Client: The target is an RIIa domain-containing protein from Spiralia: MIDEPYYCSQQIKIPPDLPDVLKQFTKAAIRTQPQDVLAWSAAYFSAMANGEIPPVKDRLEMPSASLKTDTGLTKGLLKVLNRQLGPKKVVPISMIENKWLDLTMPKELFDDLVRIGNFTGYVQWSEFLALAASSIASDITGAMRNICEIVTHDAEGGASKIPFILFKNLYKYLANIDGDISTEDMNAVEEYLQQYSKKQDGYIMPRNFENELCPNLAGSRKK

The starting nanobody is: QVQLVESGGGVVQPGRSLRLSCAASGFLSDIILVGWYRQAPGKQRELVAGIELEEDDLNYADSVKGRFTISRDNSKNTMYLQMNSLKPEDTAVYYCAAFQLQLSNKLYKYWGQGTQVTVSS

Folding the sequences together gives this model.
């Protein structure tokens, strides 16, 4: 009609880092496989804008069908949470919930963990992590292996060692929640593992407590 | 040991303000968090506001956001809770809290004796 094309060489400018930002976002989304892509994307870009650790897995994980309940929670997801929350050590339960939902993890499982652990107000992160790690294990030995693998500073595939003091605190925490593991049984495990801790500069690793000679973490007497 | 003493509670009309104070004394090293909790009759104690001391991060319960402000004065080892636009739902015993995290990852929780806040017409 009246318009010749309106020529303006400067009307559109693409920010110079936008292509790289989008490429990294796509890679992160593929690795993380979020259940709700839009909610996760908002959390991802919010973390990036604030210089925070984004809710991104290190790698794509294969689904597991052998868990006692298939809730969608994985060790990889717990590793993300541990990177985000571990340095703070004690955090408000609302902060844990927010990070949980940023990863679009199941709200029902979160509520169950809060109820079982009686988490209110400020929460010791390591206790929440231990309880969550136990929910994807078949027994307390598997729970403690999961904790080691999530918390360790060792490279993936390494020894997965953690401080023995941390092991003791979390084993006793889970054993007390279980209720079927006596103080005598807990002490027997601790006494046995003490010898490895002394040889390993205060550290314990899964092969120390998965050894047939180690007292059963679940106790020596079962009803 | 950590001792906490609250003050500033009272009876006020809805819409008014109160300022609570909490003075801390004793062995204050390794305190990582201070805050205010409250307990209404027949209810569990709940977090109202907290300060994570390393980064000075503030946290508030949703029910008090925008109305309450937590602050501290390190020179006096005192923490404050400014409570504005008070509602009858804010009626509770308010407790000052401090959490101490030792190197063994053992968490010690210290509480004051509480100060009553009553909001009624």
């Amino acid at each position: 009609m009246i318009d010749e094309p309106y020529y303006c060489s400067q009307q559109i400018k693409i920010p110079p880092d936008l292509p790289d930002v989008l490429k990294q976002f796509t890679k992160a989304a593929i690795r993380t496989q979020p259940q709700d892509v839009l909610a996760w994307s908002a959390a991802y870009f919010s973390a990036m804008a604030n210089g925070e650790i984004p809710p991104v897995k290190d790698r794509l994980e294969m689904p597991s069908a052998s868990l006692k309940t298939d809730t969608g929670l994985t060790k990889g997801l717990l590793k993300v949470l541990n990177r985000q929350l571990g340095p703070k050590k004690v955090v408000p339960i609302s902060m844990i919930e927010n990070k949980w939902l940023d990863l679009t993890m199941p709200k029902e499982l979160f509520d169950d963990l809060v109820r079982i652990g009686n988490f209110t107000g400020y929460v010791q992160w390591s206790e929440f992590l231990a309880l969550a790690a136990s929910s994807i294990a078949s027994d307390i030995t598997g729970a403690m292996r999961n904790i080691c693998e999530i918390v360790t500073h060792d490279a993936e595939g390494g020894a997965s060692k953690i401080p023995f003091i941390l092991f003791k605190n979390l084993y006793k925490y889970l054993a007390n929640i279980d209720g079927d593991i006596s103080t005598e049984d807990m002490n027997a495990v601790e006494e046995y593992l003490q010898q490895y801790s002394k040889k390993q500069d205060g550290y314990i690793m899964p092969r120390n407590f998965e050894n047939e000679l180690c007292p059963n973490l679940a106790g020596s007497r079962k009803k | 040991q950590v001792q906490l003493v609250e003050s500033g509670g009272g009876v006020v009309q809805p819409g008014r303000s109160l300022r609570l104070s909490c003075a801390a004394s004793g062995f204050l090293s390794d305190i990582i968090l201070v805050g205010w909790y409250r307990q209404a009759p027949g209810k569990q104690r709940e977090l109202v506001a907290g300060i994570e001391l390393e980064e000075d991060d503030l946290n508030y319960a949703d029910s008090v956001k925008g109305r309450f402000t937590i602050s501290r004065d390190n020179s006096k080892n005192t923490m404050y809770l400014q409570m504005n636009s008070l509602k009858p739902e804010d009626t509770a015993v308010y407790y000052c809290a401090a959490f101490q995290l030792q190197l063994s990852n053992k968490l010690y929780k210290y509480w004051g004796q509480g100060t009553q806040v009553t909001v009624s017409s």

Consultant: Every structure and binding outcome here is computed, with nothing measured at the bench.

Client: Numbering each chain sequentially, the binder's G50 sits in CDR2 and just grazes target Y122. What is the impact of G50I on binding strength?

Consultant: Predicted strength decreases, so the parent, our best design so far, stays. The variant has no reliable pose, but a branched side chain may not fit where glycine has only a hydrogen.

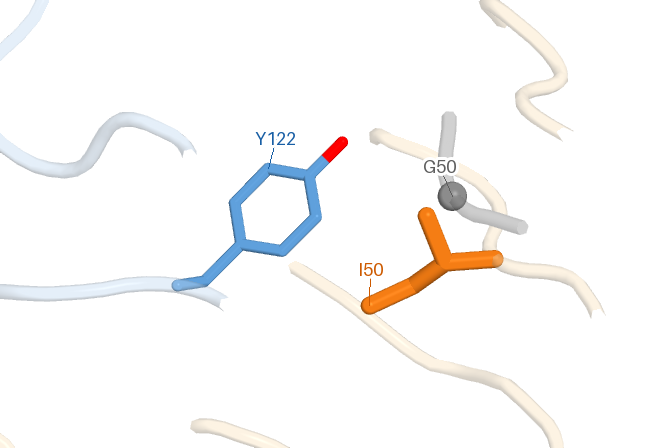
G50I beside target Y122, with the old side chain in gray, the new one in orange and the target's residues in blue. Here and below, any dashes link polar atoms that lie close in one sampled model; the description keeps to bonds found in a majority of the models.

Client: E52, also in CDR2, rests against target Y122. Can the E52D variant out-bind the parent?

Consultant: No, they roughly tie in the prediction, and E52 stays. Aspartate keeps the charge but is one carbon shorter and hardly reaches Y122, which suggests this contact contributes little.

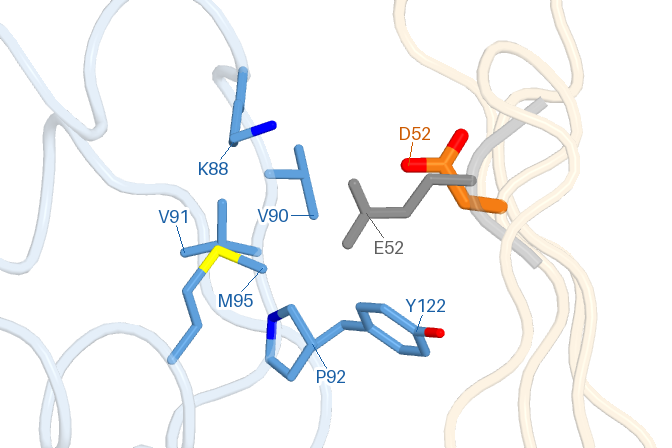
E52D with target K88, V90, V91, P92, M95 and Y122.

Client: Back at the glycine skimming target Y122, should G50D be avoided?

Consultant: Yes, modelled binding drops. No dependable pose shows why, though confining a charged group beside an aromatic ring could be costly.

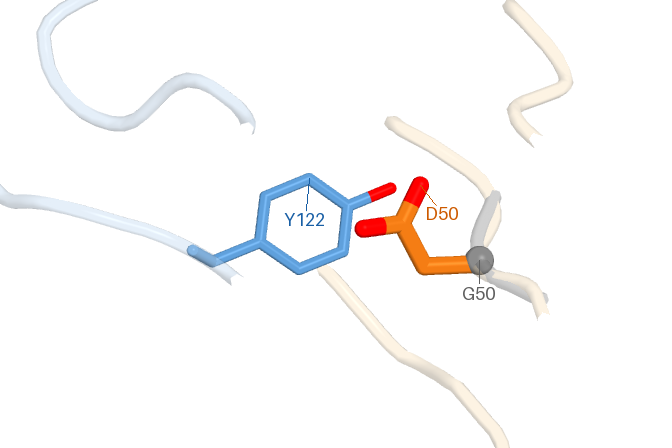
G50D laid onto the parent's pose, near target Y122.

Client: G50S puts a small polar side chain at that same glancing contact. Does this variant bind less or more avidly than the parent?

Consultant: Less avidly, by prediction. Its placement is uncertain, but if even serine is unwelcome, the position may need glycine's tiny size or backbone freedom.

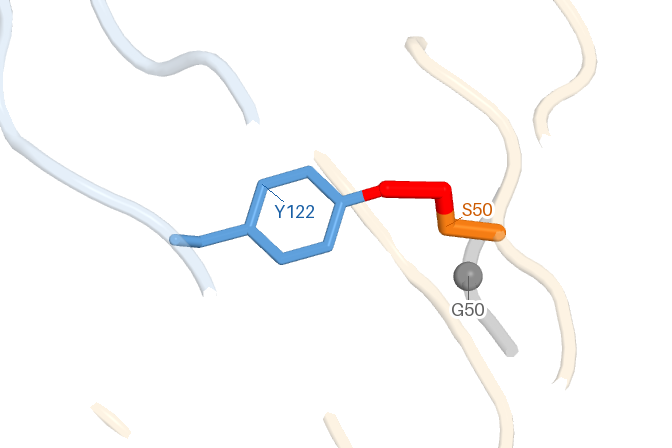
G50S beside target Y122.

Client: In CDR3, F99 lies against target Y122. In which direction does F99I push binding?

Consultant: Downward, as computed, and the new contacts cannot be assigned with confidence. Isoleucine is still hydrophobic, so what it lacks may be a flat ring to set against the tyrosine.

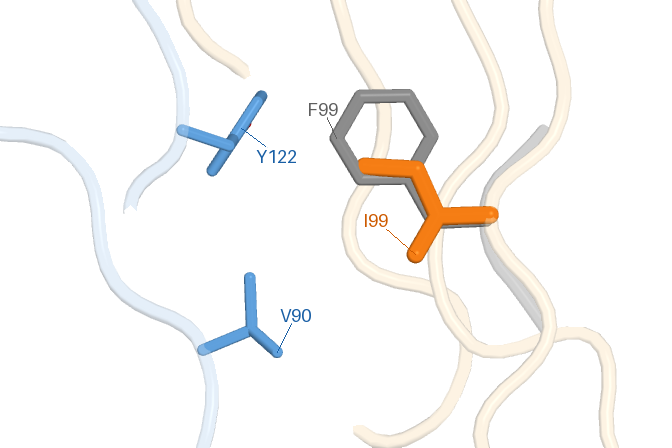
F99I with target V90 and Y122.

Client: L33 in CDR1 also leans on target Y122. With L33I, would you call the result a stronger or weaker binder?

Consultant: Far stronger in the prediction, and this variant becomes the parent. I33 still presses on Y122, while the binder's E52 loses its contact there. Those contacts don't explain so large a gain. Isoleucine branches closer to the backbone than leucine, which might steady CDR1 or improve its fit.

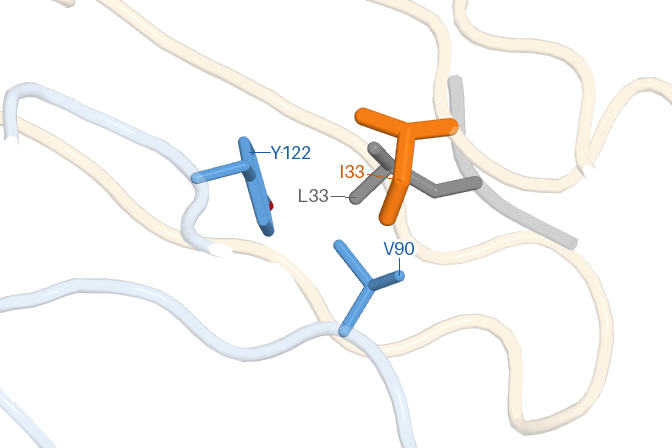
L33I with target V90 and Y122.

Client: With I33 in place, I51 in CDR2 only brushes target Y122. What does I51D do to binding strength?

Consultant: Predicted strength falls sharply, with no trustworthy pose. This position usually faces a nanobody's core, so a charge here may disturb the support beneath CDR2.

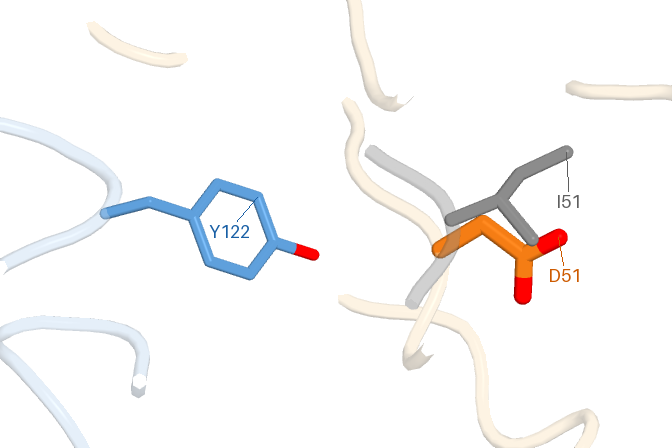
I51D laid onto the parent's pose, near target Y122.

Client: I51M keeps that lightly touching residue hydrophobic. Can this variant out-bind the parent?

Consultant: No, it is predicted to fall short. M51 still only grazes target Y122. Elsewhere, binder I33 gains contact with target V90, binder Y37 with target G121, and binder E52 with target Y122, so added contacts need not mean a better design. Both swaps at 51 suggest that isoleucine's shape matters within the binder itself.

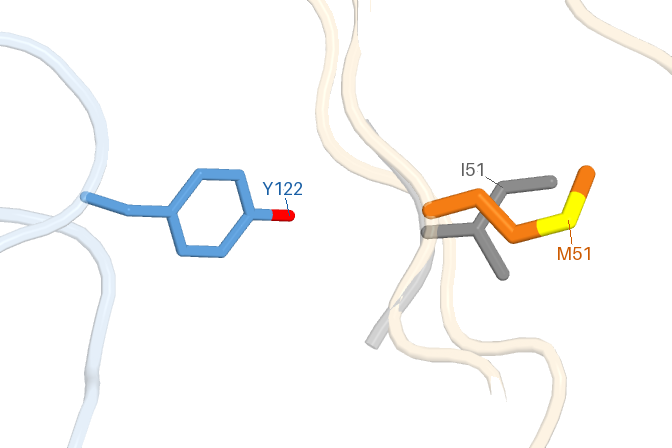
I51M beside target Y122.

Client: L107 in CDR3 nestles against target V90 and Q124. Should L107Y be avoided?

Consultant: Yes, computed binding drops steeply. Y107 touches the same two residues and binder I33 picks up target V90, but binder N105 loses its backbone hydrogen bond to target Q124. The larger ring may push CDR3 out of line with that target strand.

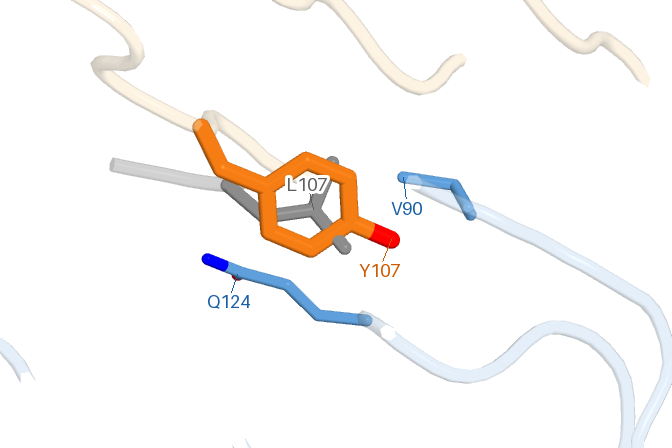
L107Y with target V90 and Q124.

Client: F99V replaces the CDR3 ring resting on target Y122 with a short, branched side chain. Does it bind less or more avidly than the parent?

Consultant: Much less avidly, the prediction says. No reliable pose emerges, but as with isoleucine, a branched aliphatic group seems a poor substitute for a ring.

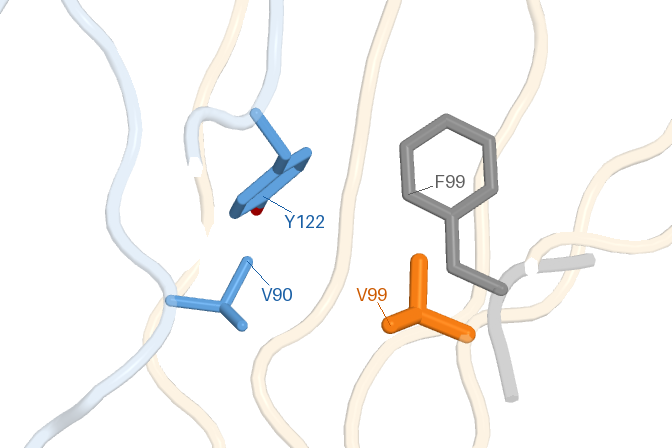
F99V with target V90 and Y122.

Client: At the same contact with target Y122, which way does F99H push binding?

Consultant: Upward, as modelled, so the parent now carries L33I+F99H. H99 keeps the contact with Y122. Binder I33 gains contact with target V90, framework Y37 meets target G121, and CDR2's N59 forms a hydrogen bond to Y122, while binder L101 leaves target K89. Histidine retains the flat ring that isoleucine and valine lack, and being smaller and more polar than phenylalanine, it may let its neighbours settle closer.

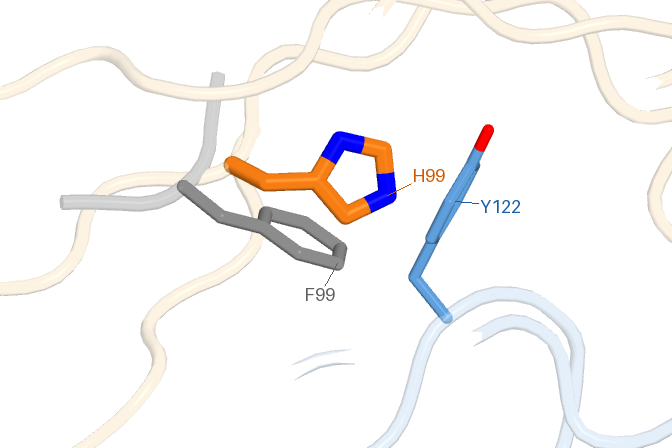
F99H beside target Y122.

Client: S104 in CDR3 makes a backbone hydrogen bond to N169, on a target helix. Would S104F give a stronger or weaker binder?

Consultant: A far weaker one is predicted. F104 keeps that bond and adds contact with target I165. However, binder K106 loses its salt bridge to target E127, and binder L107 loses both its contact with target V123 and its backbone hydrogen bond to target Q124. Accommodating the bulky ring probably pulls the adjoining loop away from the strand.

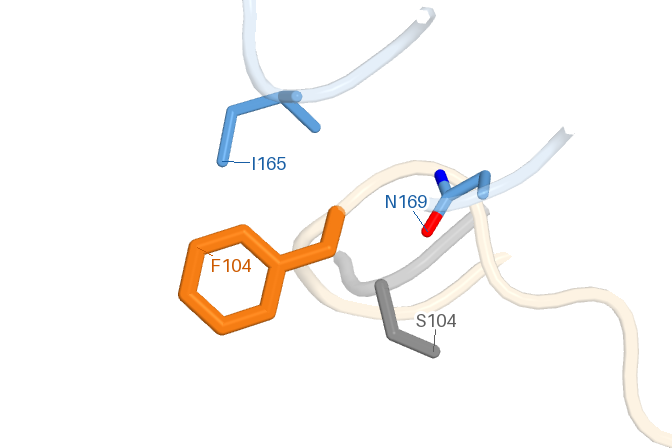
S104F with target I165 and N169.

Client: K109 in CDR3 hydrogen-bonds to the backbone of target T120 and Y122. What is the impact of K109R?

Consultant: Expected binding strength is about the same, so the parent keeps lysine. R109 bonds to T120 but not Y122. Either long, positive side chain seems able to serve here.

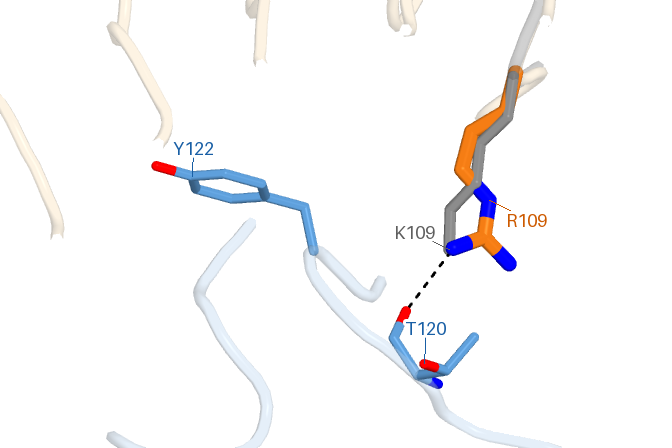
K109R with target T120 and Y122.

Client: In this parent, CDR2's G50 still scarcely meets target Y122. Can the G50W variant out-bind it?

Consultant: No, its predicted binding falls far short, and it cannot be placed with confidence. Tryptophan is the largest side chain, and the result fits the idea that this position has no room to spare.

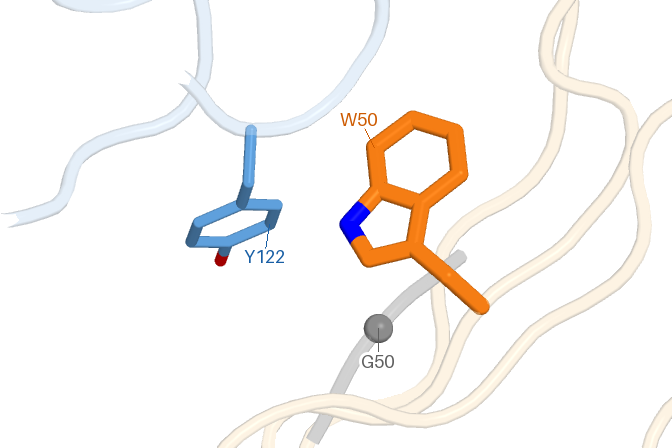
G50W beside target Y122.

Client: Which design comes out best overall?

Consultant: The L33I+F99H variant, predicted to bind far better than the start, with moderate confidence in its modelled interface. Its sequence is: QVQLVESGGGVVQPGRSLRLSCAASGFLSDIIIVGWYRQAPGKQRELVAGIELEEDDLNYADSVKGRFTISRDNSKNTMYLQMNSLKPEDTAVYYCAAHQLQLSNKLYKYWGQGTQVTVSS

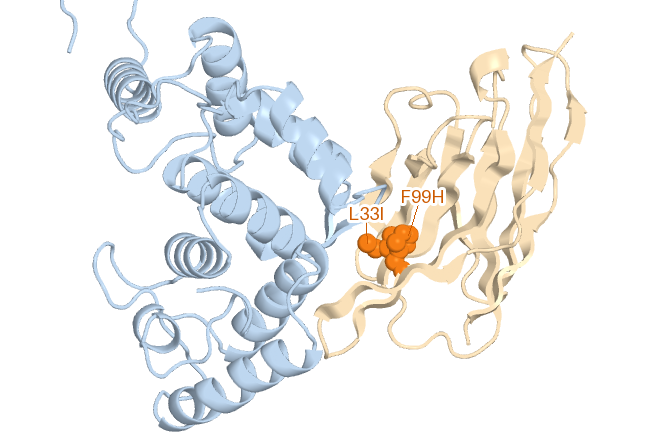
The whole final complex, with the target in pale blue, the binder in pale orange and the L33I+F99H side chains as orange spheres.

Client: So what does this target want from a binder?

Consultant: The predictions favor a close fit around target Y122 and nearby V90, both on strands. Binder I33, L47, N59 and H99 surround the tyrosine, with N59 also hydrogen-bonding to it, while the aliphatic I32, I33 and L107 cover V90. Isoleucine is preferred to leucine at binder position 33, and a flat ring at 99, with histidine the best of those tried.

Polar contacts complete the modelled interface. In CDR3, N105 and L107 make backbone hydrogen bonds to target Q124, S104 makes one to target N169, and K106 pairs with target E127. Binder K109 and framework Y37 and R45 hold the target stretch from T120 to Y122.

On the binder, the predictions also favor keeping glycine at 50 and isoleucine at 51, though both hardly touch the target, and they tolerate the charge-preserving swaps E52D and K109R. They argue against branched aliphatic residues at 99, and against bulky aromatics at 104 or 107, which come at the cost of backbone hydrogen bonds to target Q124.